Reading a charged helical surface: notes on a nanobody against a DUF6378 domain-containing protein

A binder for this site has to deal with two kinds of chemistry at once. The surface is built mostly from helices, and it places arginines and aspartates beside small patches of alanine, valine and leucine. Positive and negative side chains lie close together, so a charge that suits one spot may be repelled a short distance away. The greasy patches reward close packing, but they are small and offer little room for bulk. The question for each binder position is which of these neighbours it faces.

The target is a bacterial DUF6378 domain-containing protein, and the binder is a nanobody, a single antibody domain that makes contact mainly through three loops, CDR1, CDR2 and CDR3. Everything here, structures and outcomes alike, was computed by a structure prediction model rather than measured, and real binding may differ. Residues are numbered sequentially along each chain, not by an antibody scheme.

Target sequence: MKGKAMLRRAAAVVDARRALYGEPRRSMEAVAKRWSITLGYPVTPAQVVLCLIDLKLARLARDPHHTDSILDVAGYAAVLAEVTR
Starting nanobody sequence: QVQLVESGGGSVQAGGSLRLSCAASGNTLALVRMGWFRQGPGKEREGVASINPVSGRTYYTDSVKGRFTISQDNAKNTIYLQMNSLKPEDTAMYFCAGSVSFLAGYLGPGDYDYWGRGTQVTVSS

Computed backbone of the complex, before any changes:
Amino acid sequence: MKGKAMLRRAAAVVDARRALYGEPRRSMEAVAKRWSITLGYPVTPAQVVLCLIDLKLARLARDPHHTDSILDVAGYAAVLAEVTR
Amino acid sequence: QVQLVESGGGSVQAGGSLRLSCAASGNTLALVRMGWFRQGPGKEREGVASINPVSGRTYYTDSVKGRFTISQDNAKNTIYLQMNSLKPEDTAMYFCAGSVSFLAGYLGPGDYDYWGRGTQVTVSS
């Protein structure tokens, strides 16, 4: 998959998820609240997104050709930009 | 938004074949998994086959392995289900579904975001 096509598809996924599930910031805030309870430690929305990227990087370390994980990294990078504004 | 339209259903004798089509329209680049589900009368909707349009990887429920083949034509935004060696127990309403989540399960209906209206498949003995 060419890099431009990958970025275009990631943008489409982020847009579709926003339409279905609402703004990424609200979703990441909700996850951060739950993870803060689970861990007994304050977790921010940005930290949630970084951890989700880490999950995908762990998969890519085993298989750098795993296209779904590459696209998720791109999508979560866009989400990170939105939650840190 | 994404719209999914199934076609190709019908009636066939046991041992016969049918090919279902599902045409996707709208924001189709957002679809990272597509699949076929079926629901018999009074039964829960169950996964039949799925495909990752990006990687081409496929998954099948055990009861259809070796008989059904899911495939895609990305230029037409269409997936297919080739159903061979059909049995009366394959009788169901067949639905096309699509997901925008990379973490979605392969055949779990709760993991799919978009659904077609369905096409009836009837297999007589």

The starting nanobody had no reliable predicted placement on the target, so its contacts could not be read. It served as the first working design, and each later design was compared with the best one so far.

The first design carried V54T/F102Y, one substitution in CDR2 and one in CDR3. The modelled interface deteriorated, and the working design stayed as it was. Both substitutions added a hydroxyl group to a hydrophobic position. Neither the old nor the new residues had a dependable placement, so the contacts cannot explain the result, and the two effects cannot be separated.

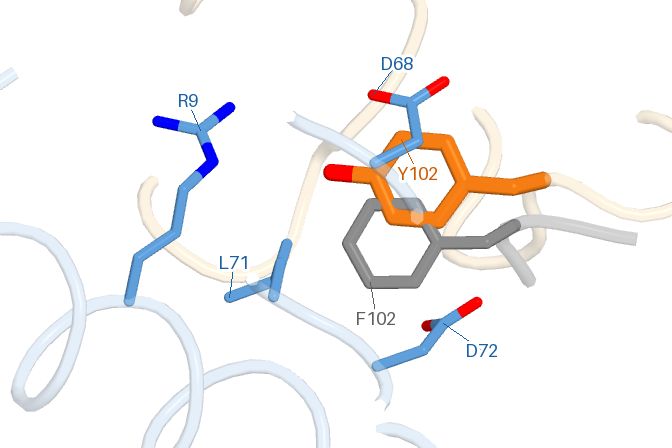
Close-up of F102Y, with the old side chain in gray, the new one in orange and target residues R9, D68, L71 and D72 in blue. The close-ups each come from a single predicted structure, whose polar contacts are dashed; the description keeps to bonds found in a majority of the models.

The next design combined N27S in CDR1, N52D in CDR2 and L103I in CDR3. It was predicted to impair binding and was set aside. The changes were modest in size: a shorter polar residue, an added negative charge and a reshaped aliphatic chain. Again there was no trustworthy pose before or after, so no contact accounts for the loss and no single substitution can be blamed.

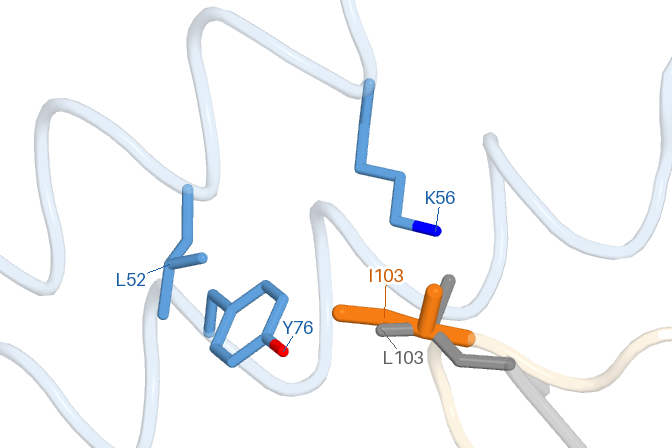
Close-up of L103I, with target residues L52, K56 and Y76 drawn.

F102H was then tried alone, in CDR3. This substitution was predicted to improve binding, and H102 entered the working design. The phenylalanine had shown no readable contacts. The histidine packed against D68, L71 and D72 of the target and formed a hydrogen bond to D72. A likely reason is that histidine is both aromatic and polar, and can carry a positive charge, which would suit a spot lined with aspartates.

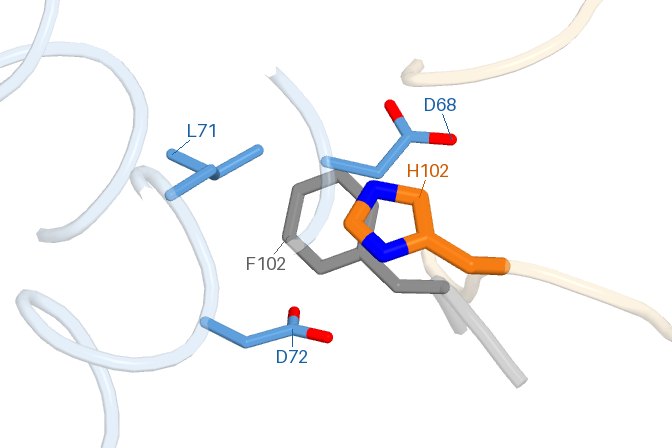
Close-up of F102H, with target residues D68, L71 and D72 drawn.

L29D, in CDR1, came next, also alone. The modelled interface was essentially unchanged, and the working design kept L29. That leucine had packed against the target's R8 and R9, while its backbone made a hydrogen bond to R9. The aspartate kept the backbone bond and the contact with R9 but no longer packed on R8. Perhaps the attraction between an acid and nearby arginines offset the lost hydrophobic contact.

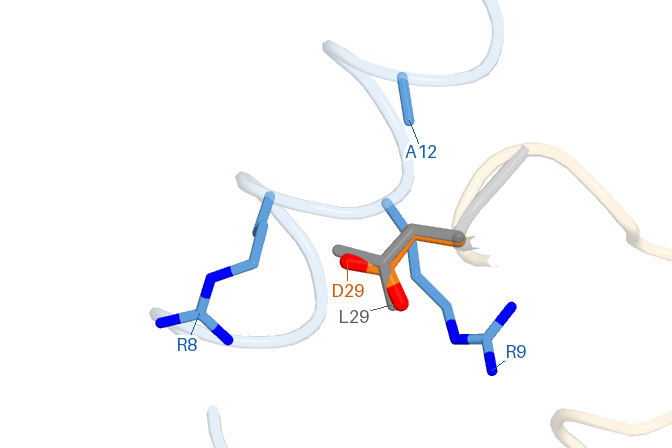
Close-up of L29D, with target residues R8, R9 and A12 drawn.

The following design paired V32K in CDR1 with H102F in CDR3, the second returning position 102 to its starting residue. Binding was predicted to be impaired, and neither substitution was kept. V32 had made only slight contact with V13 and L71, whereas H102 had held its place against D68, L71 and D72. In the new model neither position had a dependable placement. Losing H102 probably contributed, since the reverse change had helped by itself, but the share due to K32 is unknown.

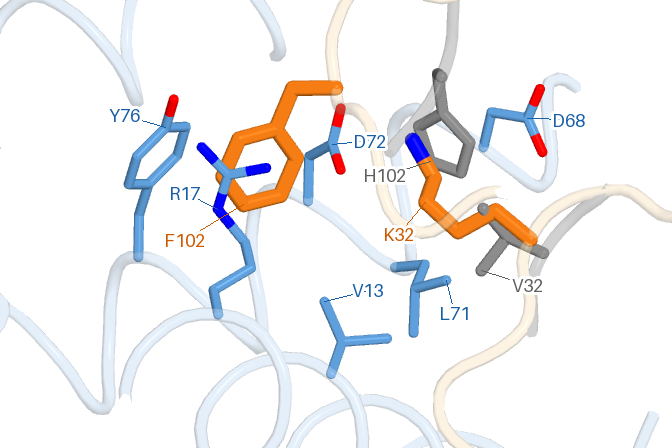
Close-up of H102F and V32K, the variant laid onto the earlier design's pose, with target residues V13, R17, D68, L71, D72 and Y76 drawn.

L29F put an aromatic ring at position 29 of CDR1. The modelled interface deteriorated, and L29 remained. The leucine's packing on R8 and R9 and its backbone hydrogen bond to R9 could no longer be seen with any assurance. The larger, rigid ring may have been harder to fit here than the leucine.

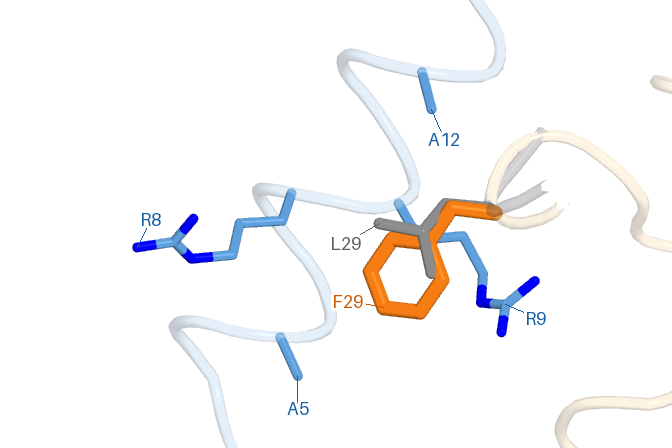
Close-up of L29F, with target residues A5, R8, R9 and A12 drawn.

L29D returned in the next design, now joined by V32L, also in CDR1. The modelled interface improved, and both substitutions were carried forward. D29 kept its backbone hydrogen bond to R9, packed on it and also formed a salt bridge with it. L32 packed on V13 and L71, which V32 had only grazed, and the unchanged N27 now packed on A12. Because L29D alone had made no real difference, the gain seems to depend on L32 or on the pair together. The longer leucine probably filled the greasy patch better.

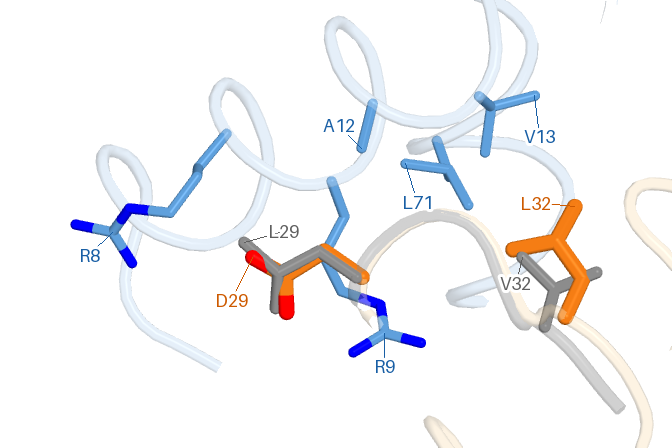
Close-up of L29D and V32L, with target residues R8, R9, A12, V13 and L71 drawn.

Three CDR1 substitutions were then combined as D29Y/L32F/R33S. They were predicted to impair binding greatly, and the working design was left alone. The design gave up D29's salt bridge with R9 and L32's packing on V13 and L71, along with a light touch between R33 and D68. None of the three new residues had a reliable placement. Losing the acid beside the arginines is a plausible part of the cause, but the three effects cannot be told apart.

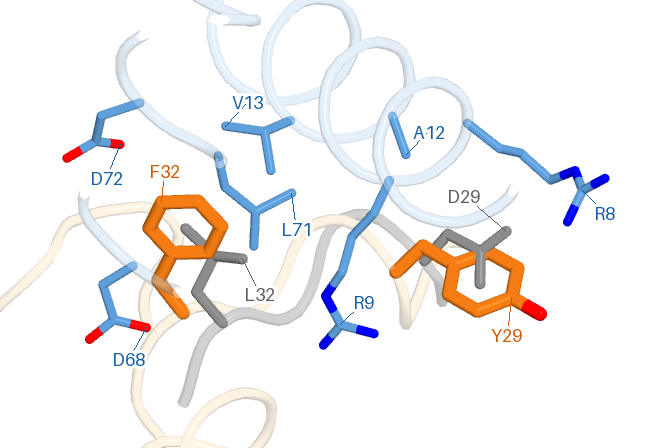
Close-up of D29Y and L32F, with target residues R8, R9, A12, V13, D68, L71 and D72 drawn.

L31R, again in CDR1, was a single substitution. The modelled interface deteriorated sharply, and L31 stayed. The leucine's backbone had made a hydrogen bond to R9, and no dependable contact survived the change. A new positive charge close to the target's arginine was probably repelled.

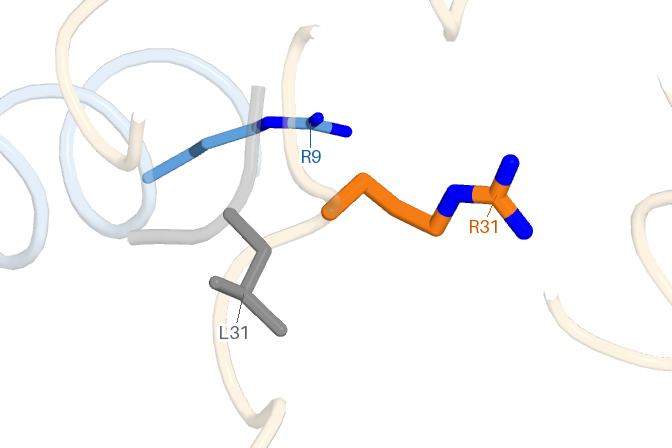
Close-up of L31R, with target residue R9 drawn.

The next design brought together P53T in CDR2 with L103R and D113E in CDR3. It was predicted to improve binding, and all three substitutions joined the working design. P53 had barely met R9, whereas T53 made a hydrogen bond to it. R103, like L103, had no lasting contact with the target. E113 kept what D113 had, packing on L20 and a hydrogen bond to Y21. Elsewhere, D29 now formed a salt bridge with R8, while packing was lost between N27 and A12, V54 and R9, and V100 and A16. The bond from T53 is the clearest new contact at a changed position, but the gain belongs to the group, since no part was tested alone.

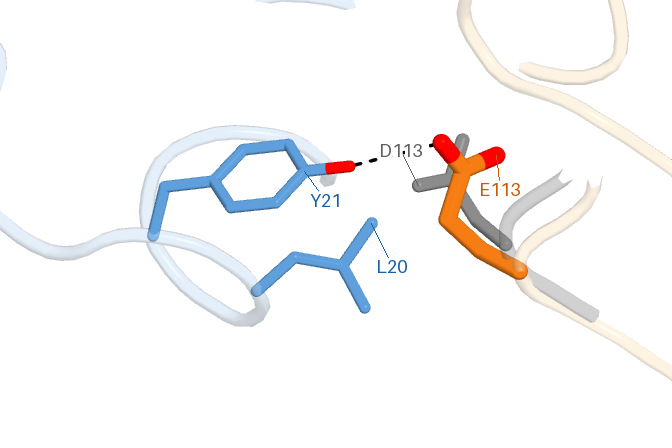
Close-up of D113E, with target residues L20 and Y21 drawn.

N27L/D29M/Y114H altered two positions in CDR1 and one in CDR3. Binding was predicted to be greatly impaired, and none of the three was kept. In the working design, N27 made a hydrogen bond to the backbone of A12, D29 made its salt bridge with R8, and Y114 packed on L20. L27 packed on A12, D15 and A16 instead, and M29 packed on both R8 and R9 while keeping the backbone bond to R9. H114 only brushed L20. Contacts from V54 to M1 and from H102 to the backbone of D68 also disappeared. One inference is that the added greasy contact did not make up for the lost polar bonds.

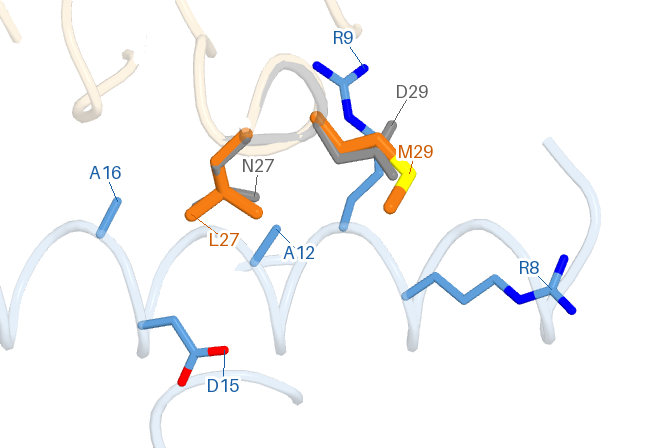
Close-up of D29M and N27L, with target residues R8, R9, A12, D15 and A16 drawn.

D29L/T53P/H102F restored the starting residue at three positions, one in each CDR. The modelled interface became far worse, and the working design did not change. L29 kept the backbone bond to R9 but had no salt bridge, and P53 lost the hydrogen bond to R9. F102 still packed on D68, L71 and D72, but without the histidine's hydrogen bonds to D68 and D72. V54 regained packing on R9, and V100 exchanged its packing on L20 for a backbone hydrogen bond to R17. The shared theme is probably the loss of polar partners for a charged surface, though the three losses cannot be ranked.

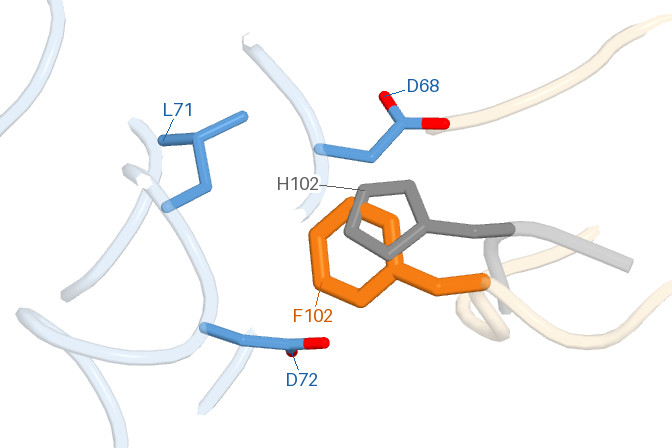
Close-up of H102F, with target residues D68, L71 and D72 drawn.

N27V/A30I/E113V placed branched hydrophobic residues at two CDR1 positions and one in CDR3. This design was predicted to impair binding greatly and was not adopted. V27 merely skimmed A12 and lost the hydrogen bond to its backbone. I30 kept A30's packing on A12 and V13 and added A16. V113 still packed on L20 but lost the bond to Y21. Packing by V54 on M1 and by Y114 on L20 vanished too. Valine cannot replace the side-chain hydrogen bonds of asparagine or glutamate, which may explain part of the damage.

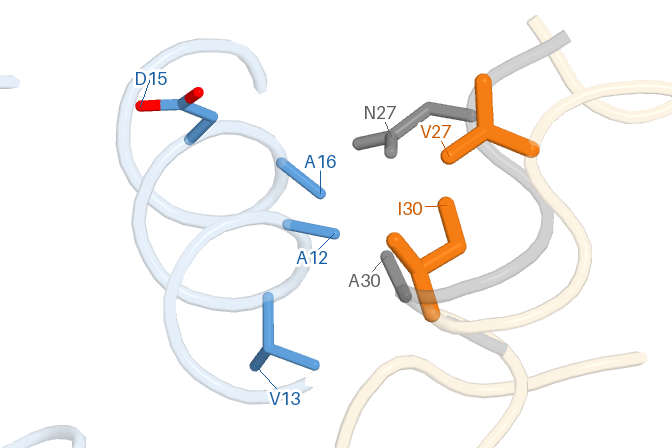
Close-up of A30I and N27V, with target residues A12, V13, D15 and A16 drawn.

L31E tested the opposite charge at position 31 of CDR1. The modelled interface deteriorated, and leucine was retained. E31 kept the backbone hydrogen bond to R9, and T53 even gained a backbone bond to the same arginine. The listed contacts therefore do not explain the loss.

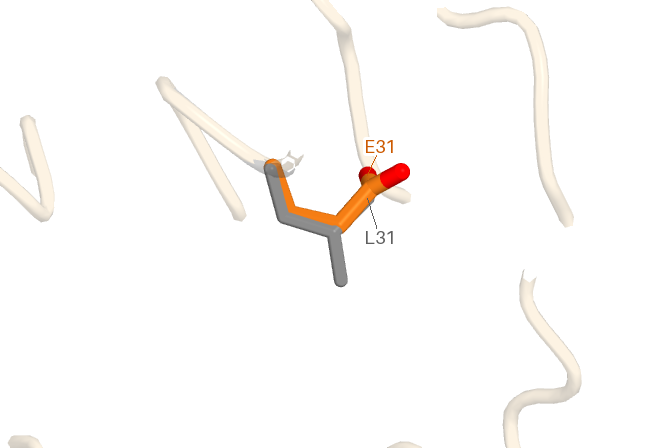
Close-up of L31E, with no target residue close enough to be drawn.

N27F changed one CDR1 residue from polar to aromatic. It was predicted to impair binding, and N27 was kept. The asparagine's hydrogen bond to the backbone of A12 was gone, and F27 found no stable contact in its place. Since phenylalanine's side chain cannot form that bond, its loss is the likeliest reason.

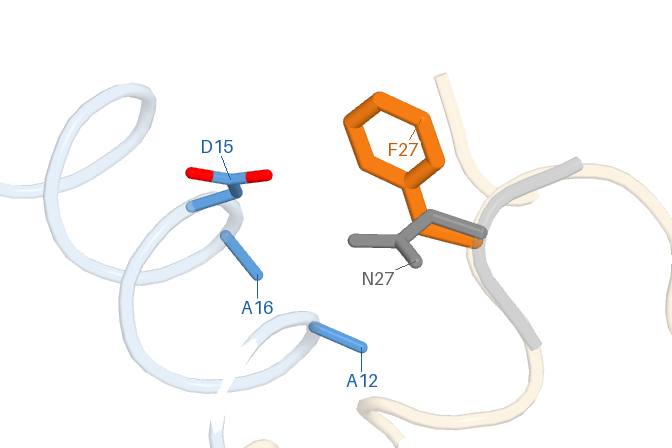
Close-up of N27F, with target residues A12, D15 and A16 drawn.

Y114F removed only a hydroxyl group, in CDR3. The modelled interface held about level, and Y114 stayed in the working design. Both residues packed on L20, which suggests that the ring matters here more than the hydroxyl.

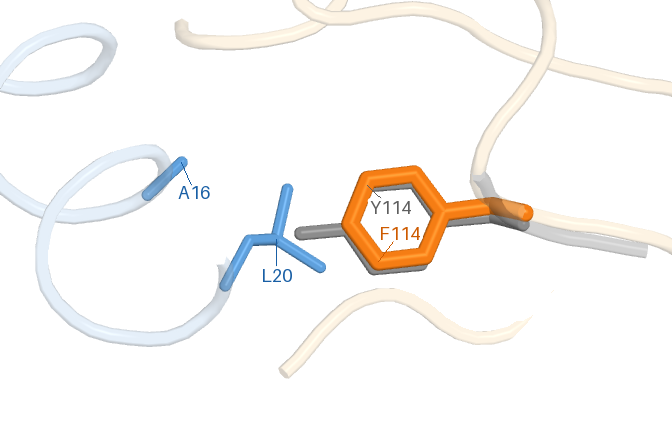
Close-up of Y114F, with target residues A16 and L20 drawn.

The best design overall was therefore the working design that carried L29D, V32L, P53T, F102H, L103R and D113E. It was predicted to be far better than the starting nanobody, though its modelled interface earned only moderate confidence.

Final nanobody sequence: QVQLVESGGGSVQAGGSLRLSCAASGNTDALLRMGWFRQGPGKEREGVASINTVSGRTYYTDSVKGRFTISQDNAKNTIYLQMNSLKPEDTAMYFCAGSVSHRAGYLGPGDYEYWGRGTQVTVSS

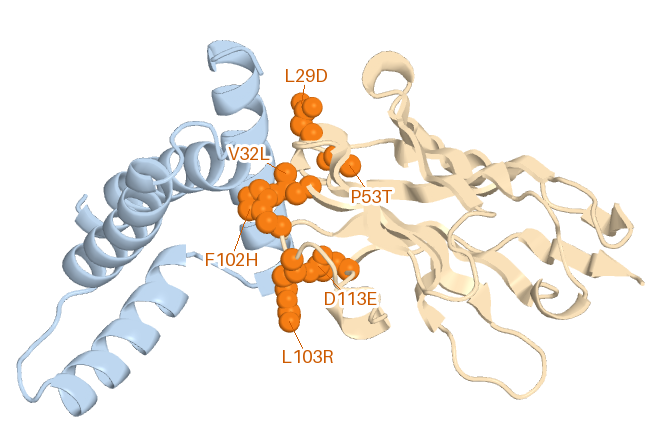
The whole final complex, with the target in pale blue, the binder in pale orange and the side chains that differ from the start shown as orange spheres.

What does this target want from a binder? The predictions favor a CDR1 that meets the arginine-rich helix with matched chemistry. Position 29 suits an acid facing R8 and R9, at least alongside L32, while phenylalanine there was unfavorable by itself. Position 27 favors asparagine, which reaches the backbone of A12. Position 31 favors leucine, as either charge was predicted to do harm. Position 32 appears to want a medium-sized aliphatic residue against V13 and L71, and A30 packs neatly beside it, though neither position was tested alone.

In CDR2, T53 offers a hydrogen bond to R9, N52 one to D68, and V54 packs on M1 and T67. In CDR3, histidine at 102 has the clearest support, meeting D68 and D72. Position 113 seems to want an acid that can pack on L20 and bond to Y21, and 114 an aromatic ring against L20. The predictions advise against placing positive charge beside R9 at position 31, or trading the polar contacts at 27 and 102 for purely greasy ones. Where substitutions were made together, these lessons remain suggestions that single changes would need to test.